# Nanobody mutants against a Rhodobacterales antibiotic biosynthesis monooxygenase

Target, antibiotic biosynthesis monooxygenase: MYARITRYQIKSGHIDAAKAQAEAMKADIMALPGIKRFVNAIRDDGSGYIVTLVSSQAEAEASLPRVREIWGKMAEHLDGMPTPEGFDVVAQWENT

Starting nanobody (VHH), numbered sequentially along the chain: QVQLQESGGGLVQAGGSLRLSCAASRSTDDFLMMNWYRQPPGMQRELVATIAAGGSTNYADSVKGRFTISRDRARNTVYLQMNSLKPEDTGVYYCNAWVFADRTAAFEDYWGQGTQVTVSS

This is the structural model for those sequences.
Amino acid sequence: MYARITRYQIKSGHIDAAKAQAEAMKADIMALPGIKRFVNAIRDDGSGYIVTLVSSQAEAEASLPRVREIWGKMAEHLDGMPTPEGFDVVAQWENT
Amino acid sequence: QVQLQESGGGLVQAGGSLRLSCAASRSTDDFLMMNWYRQPPGMQRELVATIAAGGSTNYADSVKGRFTISRDRARNTVYLQMNSLKPEDTGVYYCNAWVFADRTAAFEDYWGQGTQVTVSS
């Protein structure tokens, strides 16, 4: 299991539009190769993190052209470049 | 690597027009955003206009209705059409691009060397 964790900043006054655009992209995001989970958390100041869990690093890398297109649709709402980082997932726990 | 080269700056009278060009050294298909910044004399660099990969544009309030950013994908070039120029528009104009590198999943930015715009009254 591999995680891509991305820090971002949304432009002042763009939070509602960014949320709407992200919601509109749900099908595209959940169709990414090997995707298992997508968590997008944001503060009132527009700072936030996306945690994407993918079956393998290879699948996460294979999805990068699509990930680029998804970020392209969000770019107008961004205040600065997002900072993605990759991690090996050592634990994933969930209540049902 | 991306090299960006600005051109089209110069001396112009107030009320005049200029078109700036920013040519990229390769295809811009993986560019997330291309931006124009300016640095007025003795001031910090400020964002002027943006064009996103999807074609959406945004402008600083000080230039709305006067400046237009546009993109020619076939020439790997972004333009800034500057109309109704004012002395306050004087400064060095810089092209900037945000690139998402598919291979490394990293965001990178690149800057041109700048082109001088001088607006006389």
């Amino acid at each position: 299991m591999y995680a891509r964790i991305t820090r971002y900043q949304i432009k002042s006054g763009h939070i509602d539009a960014a949320k709407a655009q992200a919601e509109a992209m749900k099908a595209d995001i959940m169709a990414l190769p090997g995707i298992k989970r997508f968590v997008n958390a944001i503060r009132d100041d527009g700072s936030g993190y996306i945690v994407t869990l993918v079956s393998s690093q290879a699948e996460a890398e294979a999805s990068l052209p699509r990930v680029r297109e998804i970020w392209g649709k969000m770019a107008e709402h961004l205040d600065g470049m997002p900072t993605p980082e990759g991690f090996d997932v050592v634990a994933q726990w969930e209540n049902t | 690597q991306v090299q960006l080269q600005e051109s089209g700056g110069g001396l112009v009278q107030a009320g005049g027009s200029l078109r700036l060009s920013c040519a990229a050294s390769r295809s811009t298909d993986d560019f997330l955003m291309m931006n124009w910044y300016r640095q007025p004399p003795g001031m910090q660099r400020e964002l002027v206009a943006t064009i996103a990969a999807g074609g959406s544009t945004n402008y600083a309030d000080s230039v709305k209705g006067r400046f237009t950013i546009s993109r020619d994908r076939a020439r790997n070039t972004v333009y800034l059409q500057m109309n109704s120029l004012k002395p306050e528009d004087t400064g060095v104009y810089y092209c900037n691009a945000w690139v998402f590198a598919d291979r490394t999943a990293a965001f990178e930015d690149y800057w041109g060397q700048g082109t001088q715009v001088t607006v006389s009254s």

All structures and binding effects described here were computed, and none was observed experimentally.

1. The first mutant, W98L/D102Y/A105L/D109Y, altered the nanobody's CDR3. W98 had rested against target L78, G80 and M81, while D102 met target P65 and formed a salt bridge with R68. A105 and D109 touched target L64 and M81, respectively. The mutant ranked far worse than the parent sequence and could not be placed reliably on the target. Losing a broad aromatic surface and a charge pair together may have been responsible.

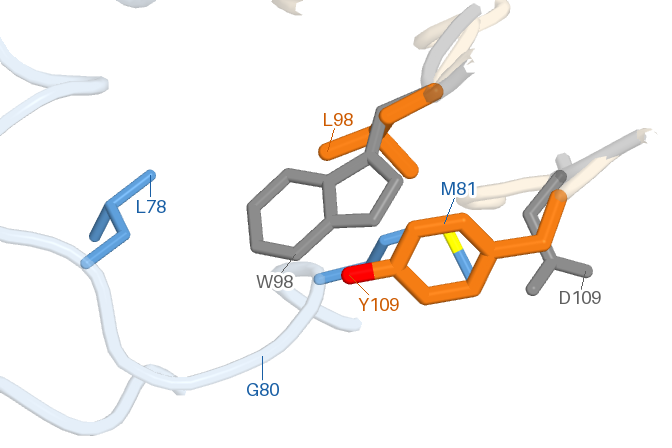
W98L and D109Y overlaid on the parent pose near target L78, G80 and M81, with old side chains gray, new ones orange and target residues blue. Dashes in these pictures mark polar contacts in a single prediction; the description keeps to bonds found in a majority of the models.

2. F100V/D102A shortened two CDR3 side chains. F100 had lain against target L64 and R68, and D102 had paired with that same arginine. This was a poorer predicted binder, with an uncertain pose. An aromatic ring can cover the long arginine side chain while a carboxylate balances its charge, and the mutant gave up both possibilities.

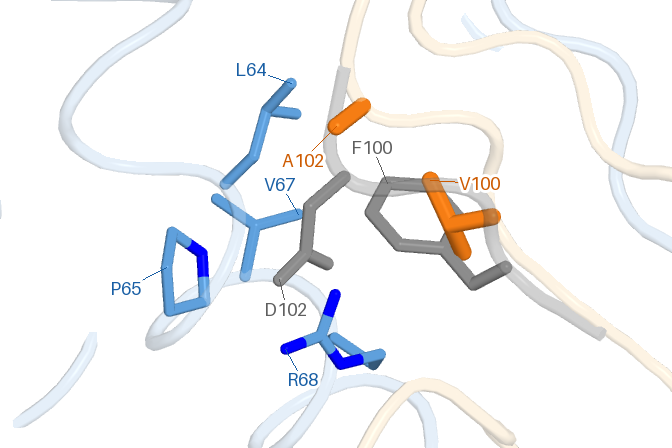
F100V and D102A beside target L64, P65, V67 and R68.

3. In A53K/F107A, the CDR2 alanine had only grazed target G72, whereas the CDR3 phenylalanine had spread across target W71, M81, P82 and P84. The pair ranked worse, and no dependable pose emerged. Alanine probably left that nonpolar patch uncovered, although a lysine introduced near the target helix could also have contributed.

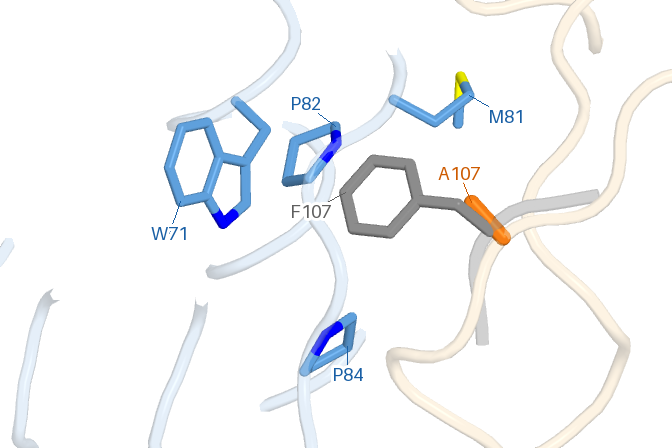
F107A with target W71, M81, P82 and P84.

4. W98N/A106M replaced the CDR3 tryptophan lying on target L78, G80 and M81, along with an alanine that brushed target P84. The result was a much poorer predicted binder whose placement was unresolved. Small, polar asparagine seemed an unlikely substitute for an indole ring on this surface, but its effect could not be separated from that of the methionine.

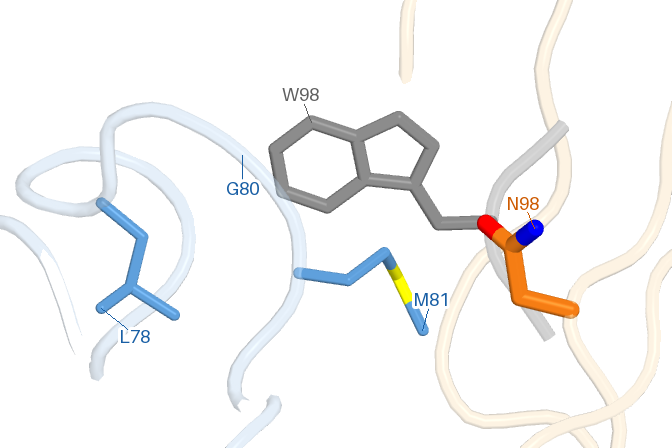
W98N with target L78, G80 and M81.

5. M33I/D102E/A105V/F107L made conservative replacements in CDR1 and CDR3. On the target, M33 had contacted A75, D102 had contacted P65 and R68, A105 had met L64, and F107 had covered W71, M81, P82 and P84. The mutant ranked about level with the parent sequence, which was retained. I33 stayed on target A75, and V105 reached target R4, L64, V67 and P84. However, E102 lost the salt bridge, L107 kept only target M81 and P82, and nanobody D30 left target R68. Gains and losses may have cancelled.

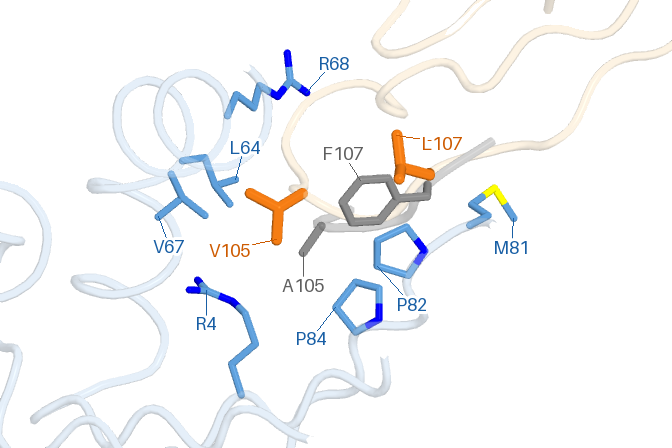
F107L and A105V among target R4, L64, V67, R68, M81, P82 and P84.

6. A101R/R103N/T104S/F107L combined the leucine replacement at the target's W71/M81/P82/P84 patch with changes to three CDR3 residues that had no consistent target contact. It was a better predicted binder and became the parent sequence. R101, N103 and S104 all lightly approached target R68, and L107 lay on target M81 and P82. Nanobody D30 took over the R68 salt bridge from D102, which also left target P65, while F100 left target L64. The loop may have settled more favorably, though no single replacement could be credited.

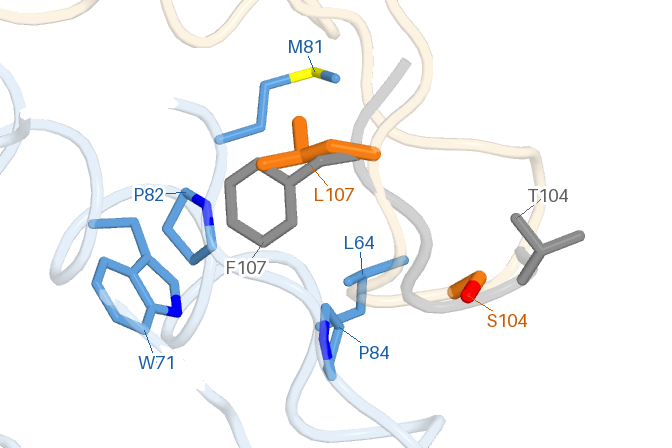
F107L and T104S with target L64, W71, M81, P82 and P84.

7. A105W/L107Y put aromatic rings into CDR3, where A105 now touched target P84 and L107 touched target M81 and P82. This mutant ranked far worse and had no well-defined pose. Tryptophan may have been too large for a site that had accepted alanine and valine, and tyrosine added both bulk and a hydroxyl beside nonpolar residues.

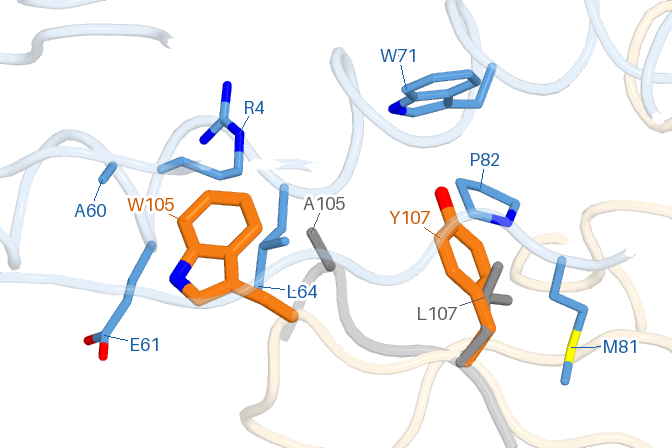
A105W and L107Y with target R4, A60, E61, L64, W71, M81 and P82.

8. D30S/W98H/L107Y/E108D changed the CDR1 aspartate paired with target R68 and three CDR3 residues near target M81. W98 also met target L78 and G80, L107 also met target P82, and E108 made only a glancing contact. It was a much poorer predicted binder, and its position on the target was uncertain. Removing the salt bridge while making the partners of M81 more polar plausibly disturbed both regions.

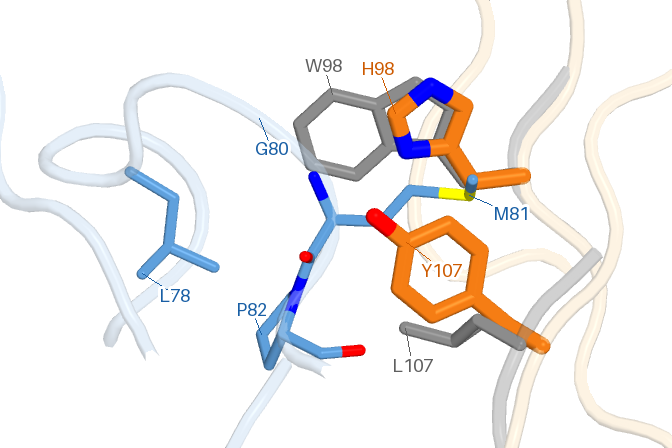
W98H and L107Y overlaid on the parent pose beside target L78, G80, M81 and P82.

9. W98F/F100Y exchanged one aromatic residue for another at two CDR3 sites, the first facing target L78, G80 and M81 and the second facing target R68. The mutant ranked far worse, without a reliable pose. Aromatic character alone was evidently insufficient. Phenylalanine may have covered too little of the tryptophan's site, or the tyrosine hydroxyl may have fitted badly.

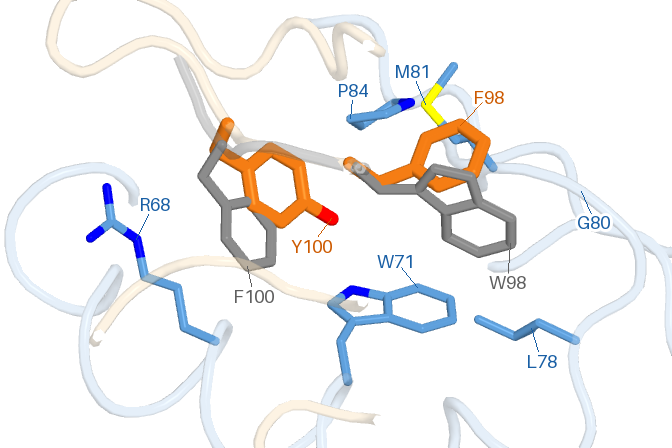
F100Y and W98F overlaid on the parent pose with target R68, W71, L78, G80, M81 and P84.

10. G54L/D102E added a side chain to a CDR2 glycine that skimmed target G72, and lengthened a CDR3 aspartate that no longer held any steady contact. The pair ranked better and was carried forward as the parent sequence. L54 settled against target G72 and K73, nanobody A52 gained contact with target A75, and E102 just reached target R68. The salt bridge from nanobody D30 disappeared. Leucine probably helped by covering the helix surface left exposed by G72 and the aliphatic stem of K73, although it was not tested alone.

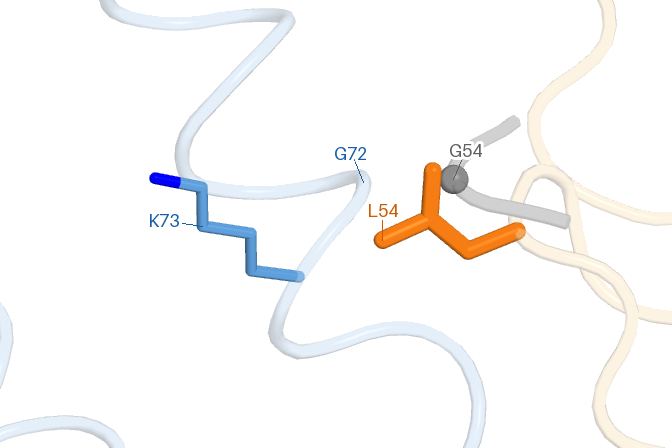
G54L beside target G72 and K73.

11. W98M/A105V placed methionine at the CDR3 site facing target L78, G80 and M81, and valine where alanine had touched target P84. A much poorer predicted binder resulted, with no trustworthy pose. Valine had been accommodated in mutant 5, so suspicion fell mainly on methionine, which is hydrophobic but lacks the rigid, flat face of tryptophan.

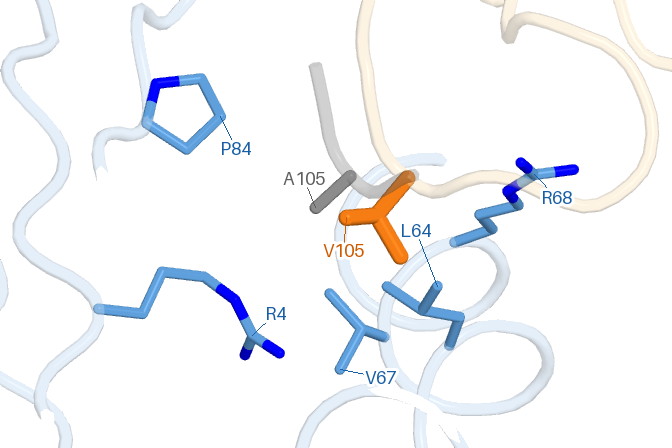
A105V overlaid on the parent pose near target R4, L64, V67, R68 and P84.

12. R101A/S104T restored two starting residues in CDR3. In the parent sequence, both R101 and S104 now formed backbone hydrogen bonds with target R68. The mutant ranked worse. Both bonds persisted with A101 and T104, so the contacts did not explain the decline. Arginine or serine may have influenced the loop's conformation.

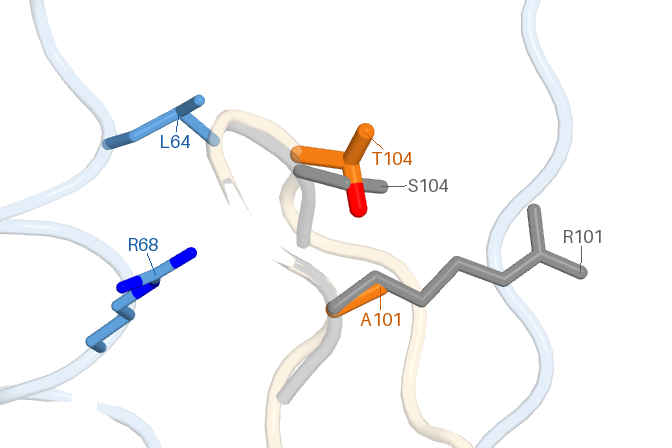
S104T and R101A with target L64 and R68.

13. A52P/L54T/S56A/S104Y changed much of the CDR2 surface, where A52 met target A75, L54 met target G72 and K73, and S56 hydrogen-bonded to target E76. In CDR3, S104 had its backbone bond to target R68. The mutant ranked far worse. The nanobody shifted, bringing P52 onto target G72 and Y104 onto target E61 and L64. T54 only skimmed the helix, A56 lost target E76, and the backbone bonds from positions 101 and 104 were gone. Extra contacts from W98 and L107 to target prolines apparently did not compensate.

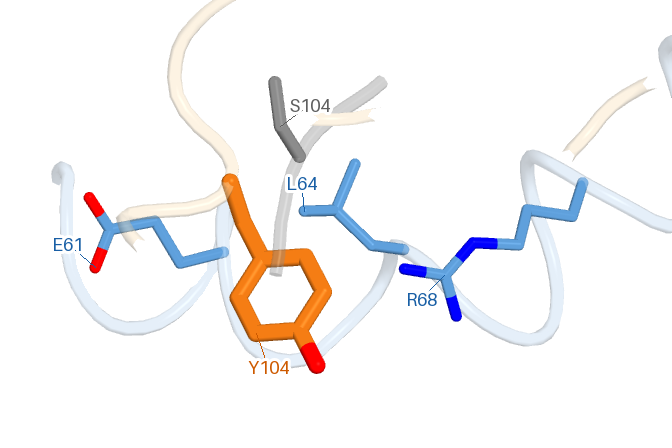
S104Y with target E61, L64 and R68.

14. S56N/N58W/L107M/D109V involved both CDR2 and CDR3. S56 had bonded to target E76, and N58 had lightly touched target K11 and H14. L107 had lain on target M81 and P82, and D109 on M81. This was a much poorer predicted binder. Yet N56 and M107 preserved their contacts, and W58 lay against target K11 and H14, hydrogen-bonding to the histidine. Only V109 drew away from its partner. The contacts gave little explanation for so large a decline.

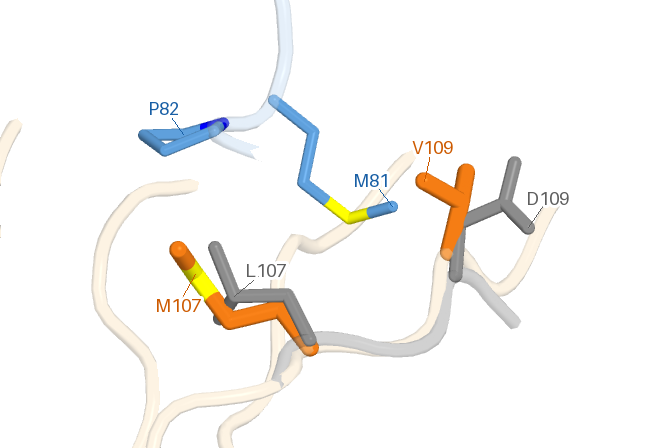
L107M and D109V beside target M81 and P82.

15. S56M/S104D replaced the CDR2 serine hydrogen-bonded to target E76 and the CDR3 serine whose backbone bonded to target R68. The mutant ranked far worse, and its pose was indeterminate. Methionine could not donate the hydroxyl's hydrogen bond. Aspartate offered a charge complementary to R68, but might have disturbed the backbone arrangement there.

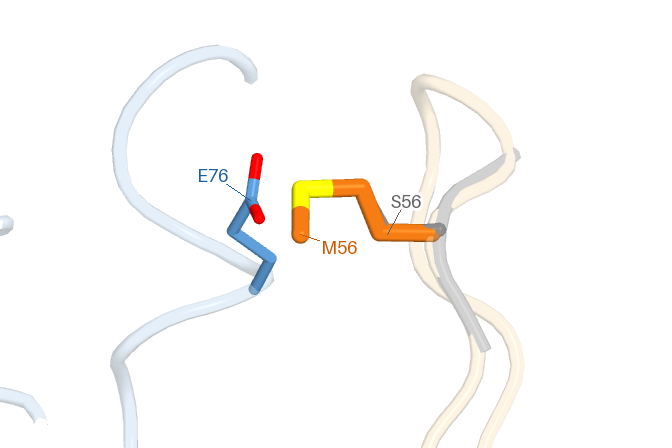
S56M overlaid on the parent pose beside target E76.

16. N58R/F100L altered a CDR2 residue at the fringe of target K11 and H14 and the CDR3 ring lying against target R68. It was a much poorer predicted binder and could not be positioned with confidence. Arginine may have been repelled by the target lysine, while leucine offered no flat face for R68.

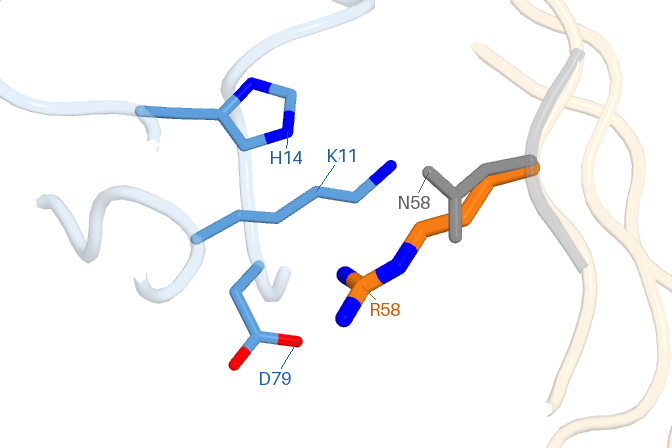
N58R overlaid on the parent pose near target K11, H14 and D79.

17. S104W/A105F enlarged adjacent CDR3 residues, the serine with its backbone bond to target R68 and the alanine touching target P84. The pair ranked far worse, leaving no credible pose. Crowding was a plausible cause, consistent with the mutants that had carried Y104 or W105.

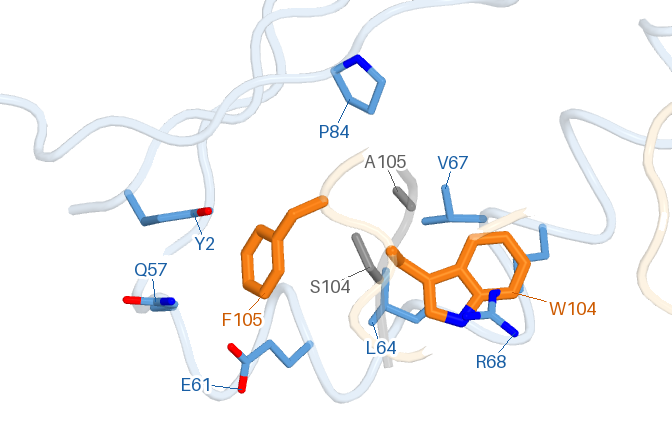
A105F and S104W overlaid on the parent pose with target Y2, Q57, E61, L64, V67, R68 and P84.

18. A105V/E108K modestly enlarged the CDR3 alanine on target P84 and reversed the charge of a residue that brushed target M81. The mutant was a better predicted binder and became the parent sequence. V105 bridged target L64, V67 and P84, while K108 remained peripheral. Valine probably filled this nonpolar recess more completely, though the charge reversal may also have helped. Since mutant 11 had the same parent and the same valine, the comparison further implicated W98M in that earlier decline.

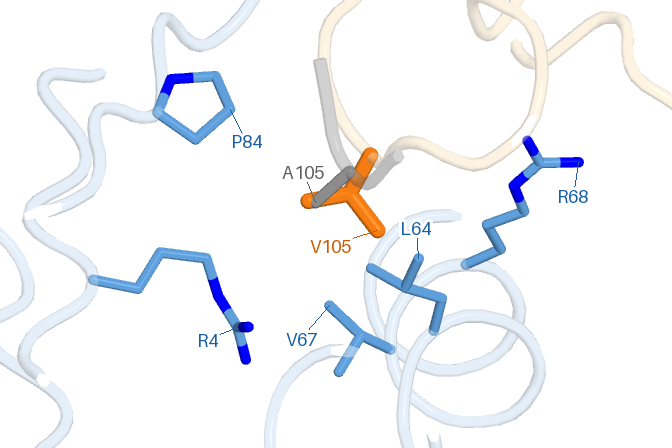
A105V among target R4, L64, V67, R68 and P84.

19. L54G/A106G/L107F/D109Q removed the CDR2 side chain covering target G72 and K73. In CDR3, it replaced A106, now against target P84, and L107 and D109, both against target M81. The mutant ranked far worse and lacked a settled pose. The glycines probably sacrificed nonpolar contact and loosened the loops. Phenylalanine had occupied position 107 at the start, but might have suited the remodelled CDR3 less well.

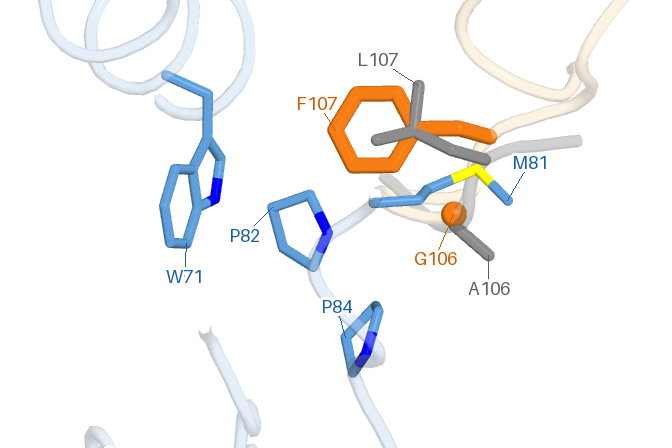
L107F and A106G with target W71, M81, P82 and P84.

The best design overall was mutant 18, which carried G54L/A101R/D102E/R103N/T104S/A105V/F107L/E108K. It ranked far better than the starting nanobody, and its predicted interface was of moderate confidence.

Final sequence: QVQLQESGGGLVQAGGSLRLSCAASRSTDDFLMMNWYRQPPGMQRELVATIAALGSTNYADSVKGRFTISRDRARNTVYLQMNSLKPEDTGVYYCNAWVFRENSVALKDYWGQGTQVTVSS

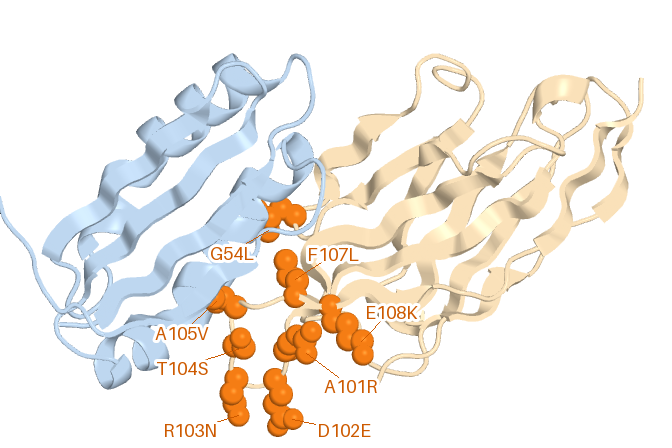
The whole final complex, with the target pale blue, the nanobody pale orange and side chains that differ from the start as orange spheres.

The predictions favored a binder that covered the target's helical surface from L64 to E76 and the adjoining L78 to P84 segment with closely sized, largely nonpolar side chains. Tryptophan at nanobody position 98, against target L78, G80 and M81, was the most consistent preference. Every mutant replacing it ranked far worse, although each carried other changes. Nearby, the favored residues were valine at 105 for target L64, V67 and P84, alanine at 106 for P84, and leucine at 107 and aspartate at 109 for M81.

Target R68 was best served by the ring of nanobody F100 and backbone hydrogen bonds from R101 and S104, with no salt bridge needed in the final model. Further along the helix, nanobody L32, M33 and A52 gathered around target A75, with L32 also meeting W71. The predictions favored leucine at 54 over target G72 and K73, and a small serine at 56 beside target E76.

The combinations to avoid were those that replaced nanobody W98, F100 or S56, put aromatic bulk at 104 or 105, or placed tyrosine or alanine at 107. Extra contacts toward target K11 and H14 brought no predicted benefit in the mutant that made them. Because replacements were always tested in groups, these preferences for individual positions remained inferences.